# Substitutions in a nanobody against a Mesorhizobium DUF6894 protein

The target is a DUF6894 family protein from Mesorhizobium, possibly a single domain of it.

Target sequence: MAHGTTSSPPNLGLESLTDSRNNMPRYFLDLYNGDGLTVDREGQVFDTRERLRREAIRILPDIVRDEILEGDRTAITVKVRDENGRQVFEASLVVSSGWCD

Starting nanobody, numbered sequentially rather than by an antibody scheme: QVQLQESGGGLVQPGGSLRLSCAASGDYVIPLRSGWYRQSPGKQRELVATIYWPGFTFHVYSVKGRFTISRENAKNAWYLQMNSLKPEDTGVYYCHARGDFDEESWGQGTQVTVSS

Folding the sequences together gives this model.
């Protein structure tokens, strides 16, 4: 079999995304961590809603793993905005702890 | 396949400064969590600083106020500015990135030596 990947149309689907990445939606993820707010001013492009959801959720455990939790309750929230400033997704992680003696 | 390339290590006197750089190449697109770790002789590798997708940063207590992590997404690169260096900062510094599906990448390390 010669180079069978030439002229293959693996991406010849309906509504093919042949445009540059500049045409993909850009989303902004704001992080609420305790009393702090981090505003995402640069944003990131995502090709699917499923990828956006997955990556927005995954940041929560990353932050918990890297930081020391304070008190008996910690809440970390991500809020995703589109290019028009509208919130389109939200996720939270809450850690509550206490001794049970 | 993602490859991380570090630069900027070296020998410096106490109180001096160094700037480490990490550049990602290959099939890697965007790191969701990027960071720097270090390993001193006889000790385990430890976290130094991280930067996350929205630009949020974390620095361990021992370097807070002296080290600053930063990022240039257009260059797929991140940096560690190290000021007011102390002998206890001596070690091998590794850049680290985690992307989609928990795929992790590490650099080979760059030596930082702080001594008179």

All structures and binding outcomes described here are computed, and none has been measured.

## Gly55Thr, Phe58Lys and Phe101Glu

Q: How does the starting binder respond to Gly55Thr and Phe58Lys in CDR2, with Phe101Glu in CDR3?

A: Predicted affinity falls, so the starting design remains the current lead. Binder Phe58 lies against target Asp66 and Glu67, while the other two positions only graze the target. Lysine might seem suited to those acids, but the variant cannot be placed reliably, leaving the cause unclear.

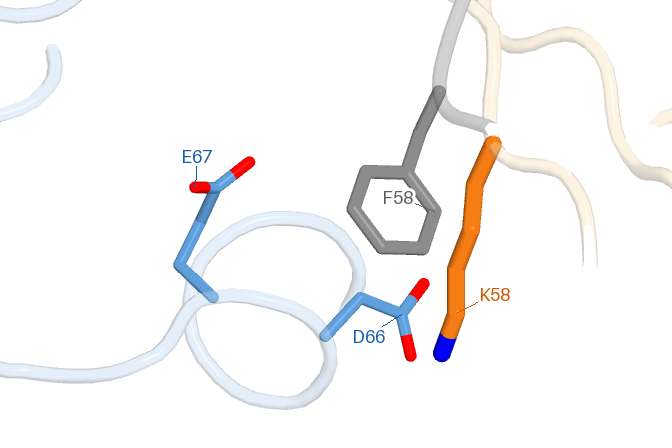
Binder Phe58Lys near target Asp66 and Glu67, with the old side chain gray, the new one orange and target residues blue. In every panel, a dashed line is a polar contact in that particular model; the text counts only contacts that most of the models share.

## Arg33Lys and Asp100Glu

Q: What follows from Arg33Lys in CDR1 and Asp100Glu in CDR3, which both conserve charge?

A: Predicted binding is essentially unchanged, and neither is kept. Binder Glu100 preserves the salt bridge to target Arg51. Lys33 loses arginine's contact with target Asp62 and its salt bridge to Asp66, apparently at little net cost.

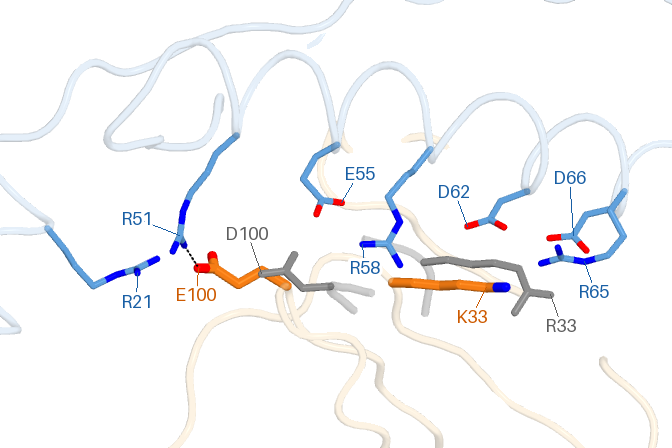
Binder Asp100Glu and Arg33Lys with target Arg51, Asp62, Arg65 and Asp66.

## Arg33Asn, Tyr52Glu, Pro54Ile and Phe101Leu

Q: What happens with Arg33Asn, Tyr52Glu, Pro54Ile and Phe101Leu together?

A: The modelled interface deteriorates, and the current lead stands. Binder Tyr52 normally covers target Ile59, Asp62 and Ile63 and hydrogen-bonds to Asp66. Glutamate may suit this greasy, acidic helix poorly, especially without the binder's Arg33, though no dependable pose confirms this.

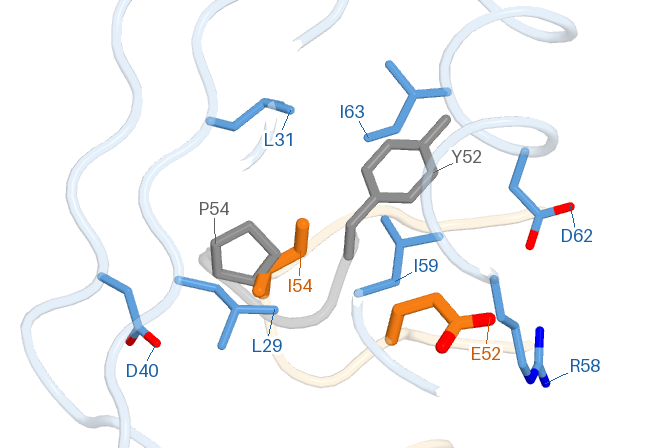
Binder Pro54Ile and Tyr52Glu near target Leu29, Asp40, Ile59 and Asp62.

## Pro54Asn and Phe58Asn

Q: How do two CDR2 asparagines, Pro54Asn and Phe58Asn, fare?

A: Predicted affinity rises, and this becomes the current lead. Binder Asn54 keeps proline's contact with target Asp40 but leaves Leu29 and Ile59, while Asn58 moves from target Asp66 and Glu67 to Asp62. The binder shifts, its Phe56 reaching target Asp30 and its Asp100 releasing Arg51. Small polar side chains may suit these acidic neighbors, but neither substitution can be credited alone.

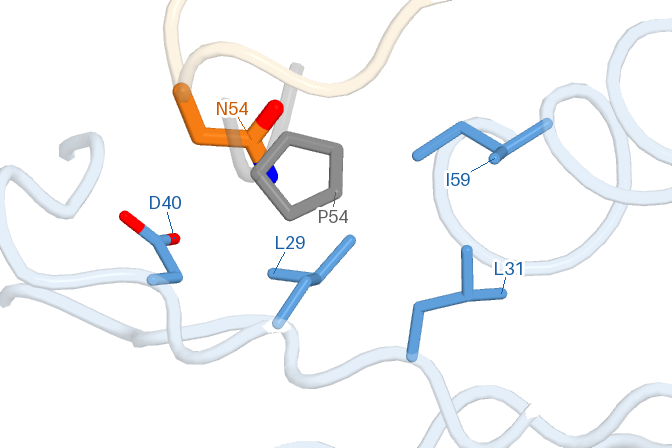
Binder Pro54Asn with target Leu29, Leu31, Asp40 and Ile59.

## Tyr52Phe and Asn54Arg

Q: What is the effect of Tyr52Phe with Asn54Arg?

A: The pair is expected to reduce affinity sharply and is dropped. Phenylalanine lacks the hydroxyl with which binder Tyr52 now bonds to target Asp62, and arginine may be too bulky beside target Asp40. Both explanations are tentative because the binder's placement is uncertain.

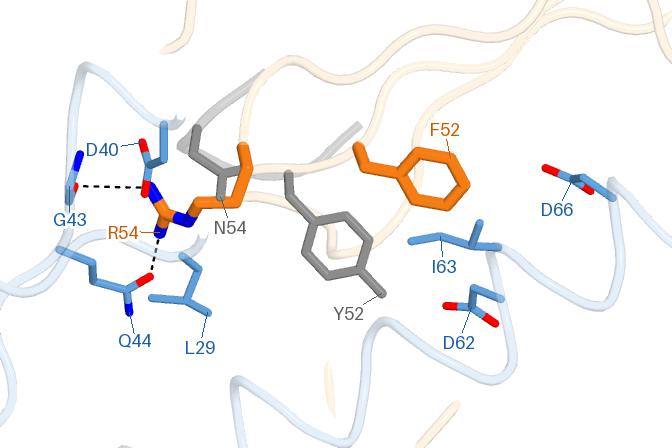
Binder Tyr52Phe and Asn54Arg near target Asp40, Asp62 and Asp66.

## Leu32Trp, Phe56Tyr and Phe101Ile

Q: What do Leu32Trp, Phe56Tyr and Phe101Ile bring, one in each CDR?

A: The modelled interface improves, and all three enter the current lead. Binder Trp32 adds target Leu29 and Phe46 to leucine's contacts with Gln44 and Glu55. Tyr56 stays against target Leu31 and Thr38 and gains hydrogen bonds to Asn33 and Glu67. Position 101 trades packing against target Arg51 for a backbone hydrogen bond to Glu55. Broader hydrophobic cover and the new bonds plausibly share the credit, in a shifted pose.

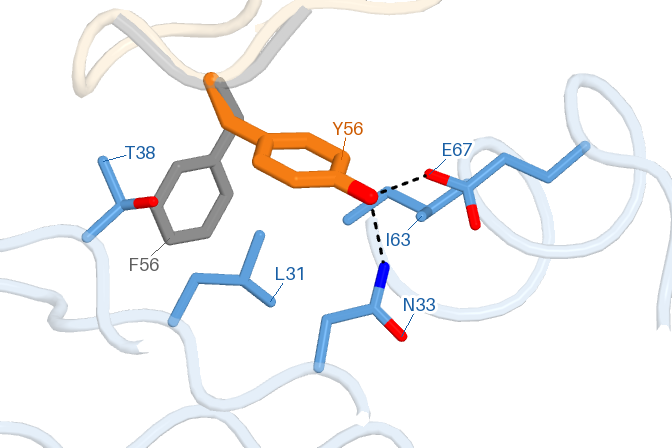
Binder Phe56Tyr with target Leu31, Asn33 and Glu67, the old binder laid onto the new pose.

## Thr50Ile, Tyr52Ala, Gly55Ile and Asn58Leu

Q: Where does a more aliphatic CDR2 lead, with Thr50Ile, Tyr52Ala, Gly55Ile and Asn58Leu?

A: This is a much poorer predicted binder, and it is set aside. Binder Ala52 still touches target Ile59 but loses Ile63 and a hydrogen bond to Asp66, while Leu58 loses asparagine's bond to the Asp66 backbone. As the pose shifts, Ile50 meets target Asp62 and Ile55 meets Leu29, Thr38 and Asp40. Nonpolar contact with acids probably repays little of the lost bonding.

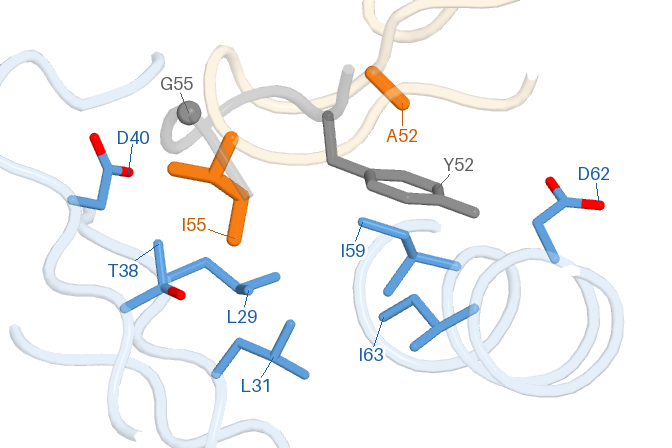
Binder Gly55Ile and Tyr52Ala with target Leu29, Thr38, Asp40 and Ile59.

## Trp32Tyr and Arg98Leu

Q: How does the binder take Trp32Tyr in CDR1 and Arg98Leu in CDR3?

A: Predicted affinity falls steeply, so both are rejected. The binder repositions, and Tyr32 bonds to target Asp62 and the Arg58 backbone, leaving tryptophan's patch of Leu29, Gln44, Phe46 and Glu55. Leu98 removes a like-charge approach to target Arg58 but also a salt bridge to Asp62. Losing cover over the patch may be the greater cost.

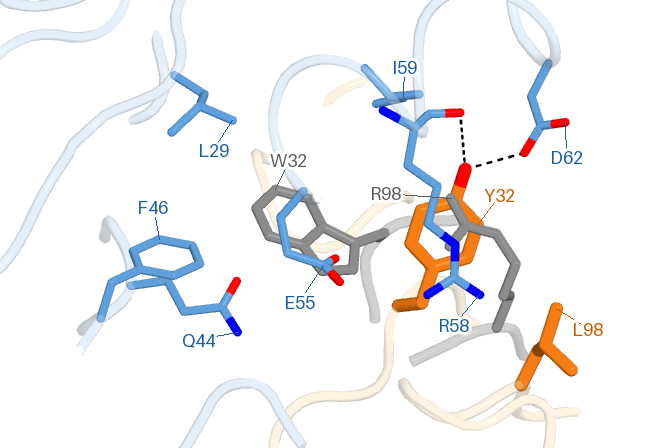
Binder Trp32Tyr and Arg98Leu with target Leu29, Phe46, Arg58 and Asp62.

## Ile30Phe, Trp53Asp, Asn54Phe and Gly99Ser

Q: What comes of Ile30Phe, Trp53Asp, Asn54Phe and Gly99Ser?

A: Predicted binding is greatly reduced, and the current lead holds. No convincing complex emerges. Binder Trp53 sits among target Leu29, Leu31, Ile59, Ile63 and Val78, a likely hostile setting for aspartate. Phe54 also lacks the amide of asparagine, which bonds to the target's Thr38 backbone.

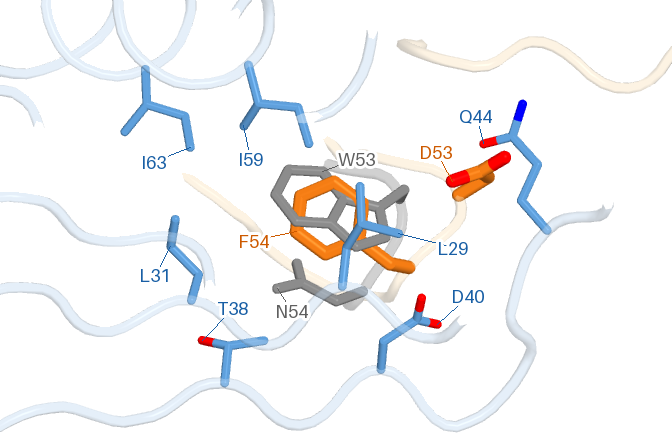
Binder Asn54Phe and Trp53Asp near target Leu29, Leu31, Thr38 and Ile59.

## Arg33Gln, Tyr56Leu and Asp102Met

Q: What results from Arg33Gln, Tyr56Leu and Asp102Met?

A: The modelled interface deteriorates badly, and none is retained. The binder loses the groups that form salt bridges from Arg33 to target Asp66 and from Asp102 to target Arg58, plus the Tyr56 hydroxyl facing target Asn33 and Glu67. Without a trustworthy pose, these losses cannot be ranked.

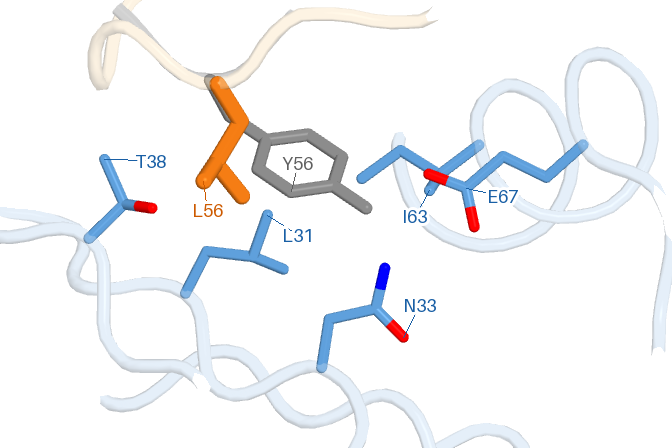
Binder Tyr56Leu near target Leu31, Asn33 and Glu67, the variant laid onto the earlier design's pose.

## Thr50Ser, Tyr52Lys and Asn54Asp

Q: How does CDR2 respond to Thr50Ser, Tyr52Lys and Asn54Asp?

A: Predicted affinity drops a long way, leaving the current lead in place. The docking is uncertain, but binder Lys52 gives up the ring covering target Ile59 and Ile63, and Asp54 could be repelled by target Asp40. Thr50 has little contact to lose.

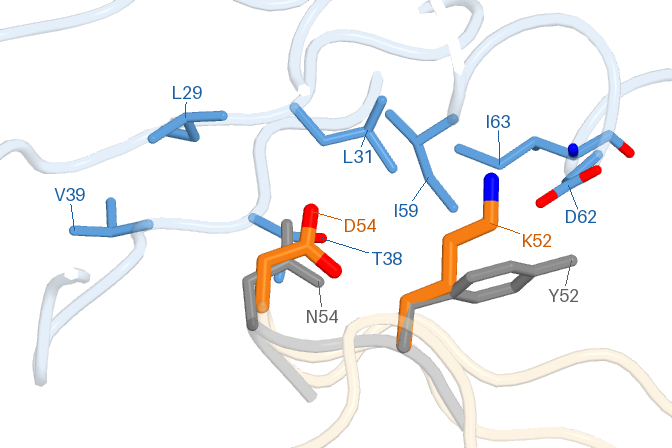
Binder Tyr52Lys and Asn54Asp near target Thr38, Ile59 and Ile63, the variant laid onto the earlier design's pose.

## Ile30Ser, Arg98Leu, Asp100Ser and Ile101Asp

Q: What does Ile30Ser do alongside Arg98Leu, Asp100Ser and Ile101Asp?

A: The set is expected to reduce affinity and is not adopted. The binder's salt bridges to target Asp62 and Arg51 disappear, although Ser100 makes a backbone hydrogen bond to Arg58. Ser30 and Asp101 hold no lasting contact. Binder Trp32 moves to target Arg58, Ile59 and Asp62, away from Leu29, Gln44 and Phe46, which may add to the cost.

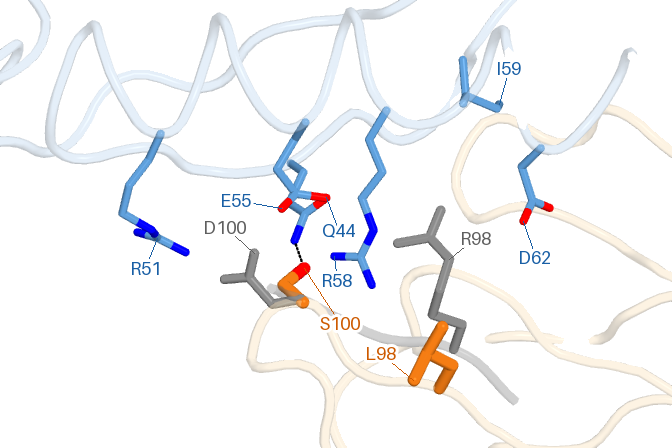
Binder Asp100Ser and Arg98Leu with target Arg51, Arg58 and Asp62.

## Trp53Phe, Arg98Leu, Asp100Phe and Asp102Tyr

Q: What happens with Trp53Phe, Arg98Leu, Asp100Phe and Asp102Tyr?

A: Predicted binding is improved, making this the current lead. Binder Phe53 covers less than tryptophan did, touching target Leu29 and Gln44. Phe100 exchanges the salt bridge to target Arg51 for packing against Gln44, Phe46 and Glu55 and a backbone bond to Arg58. Tyr102 lies against that arginine instead of pairing with its charge, and binder Arg33 takes over from Arg98 in bridging to target Asp62.

Binder Trp32 again moves toward target Arg58 and Asp62, but now Phe100 covers part of the vacated patch. That could explain why Arg98Leu is tolerated here, though this trial isolates no substitution.

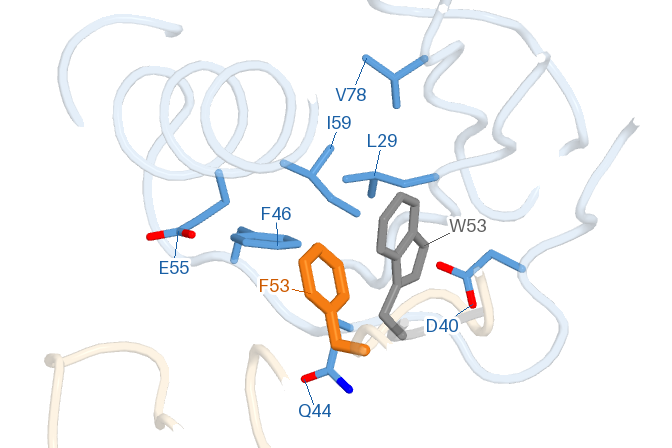
Binder Trp53Phe with target Leu29, Gln44, Phe46 and Ile59.

## Ile30Val, Arg33Ser, Tyr56Met and Phe100Tyr

Q: How do Ile30Val, Arg33Ser, Tyr56Met and Phe100Tyr fare?

A: The variant is a far poorer predicted binder and is discarded. Binder Ser33 cannot form a salt bridge to target Asp62, and Met56 lacks the hydroxyl for target Asn33 and Glu67. With no settled pose, the effects of Val30 and Tyr100 remain unknown.

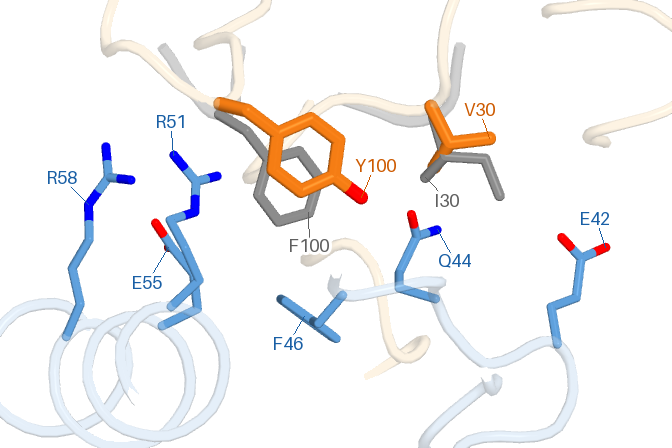
Binder Phe100Tyr and Ile30Val near target Glu42, Gln44 and Phe46, the variant laid onto the earlier design's pose.

## Tyr52Phe, Phe53Leu, Tyr56Arg and Gly99Ala

Q: What follows Tyr52Phe, Phe53Leu, Tyr56Arg and Gly99Ala?

A: Predicted affinity falls heavily, and the current lead stays. The binder loses both tyrosine hydroxyls in CDR2, along with the rings that meet target Leu29 and Leu31. Arg56 could in principle pair with target Glu67, but no reliable arrangement shows it doing so.

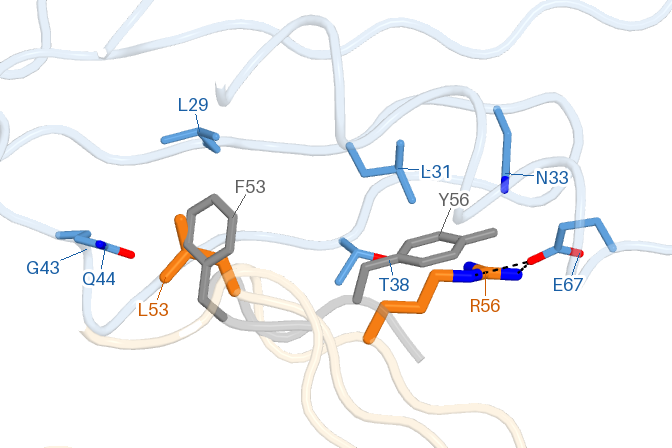
Binder Tyr56Arg and Phe53Leu near target Leu29, Leu31, Asn33 and Glu67.

## Val29Ser and Ile30Ser

Q: What do Val29Ser and Ile30Ser in CDR1 change?

A: Predicted binding is about the same, and the pair is not kept. Binder Val29 has no stable contact and Ile30 only brushes target Glu42 and Gln44, so the serines probably remove little. Binder Tyr61 also loses touch with target Ile68.

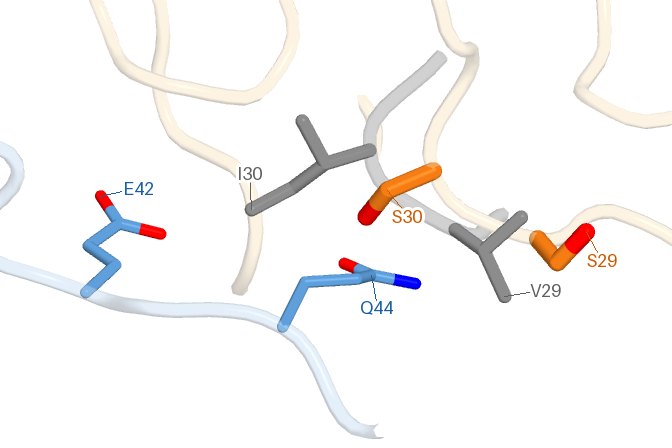
Binder Ile30Ser and Val29Ser near target Glu42 and Gln44.

## The resulting design

The best design carries Leu32Trp, Trp53Phe, Pro54Asn, Phe56Tyr, Phe58Asn, Arg98Leu, Asp100Phe, Phe101Ile and Asp102Tyr. It is a far better predicted binder than the start, with moderate confidence in the modelled interface.

Final sequence: QVQLQESGGGLVQPGGSLRLSCAASGDYVIPWRSGWYRQSPGKQRELVATIYFNGYTNHVYSVKGRFTISRENAKNAWYLQMNSLKPEDTGVYYCHALGFIYEESWGQGTQVTVSS

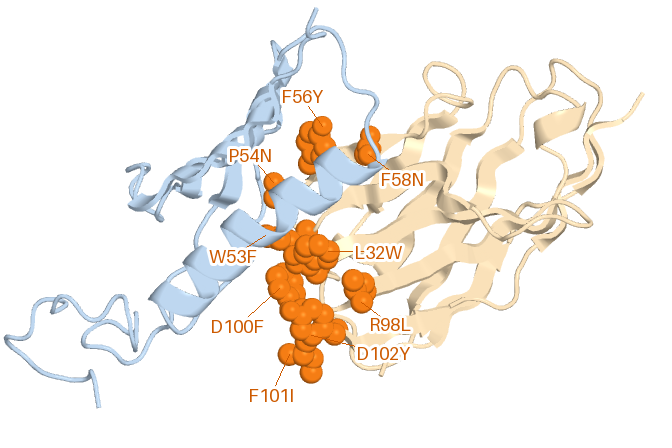
The final complex, with the target pale blue, the binder pale orange and side chains that differ from the start as orange spheres.

## What this target wants from a binder

The predictions favor aromatic rings over the target's hydrophobic patches, with polar groups reaching the neighboring acids. Binder Tyr52 covers target Ile59 and Ile63 and bonds to Asp62. Tyr56 covers target Leu31 and bonds to Asn33 and Glu67. Phe53 and Phe100 meet target Leu29, Gln44 and Phe46 between them, while Trp32 and Tyr102 lie against Arg58.

They also favor a positive charge at binder position 33, near target Asp62, and small neutral polar residues at 54 and 58. Binder positions 29 and 30 appear tolerant, and the CDR3 salt bridges seem replaceable by aromatic packing.

Avoid removing Tyr52 or Tyr56, placing acids at binder positions 52 to 54, or uncovering target Phe46. Each accompanies weaker predicted binding, though always alongside other changes.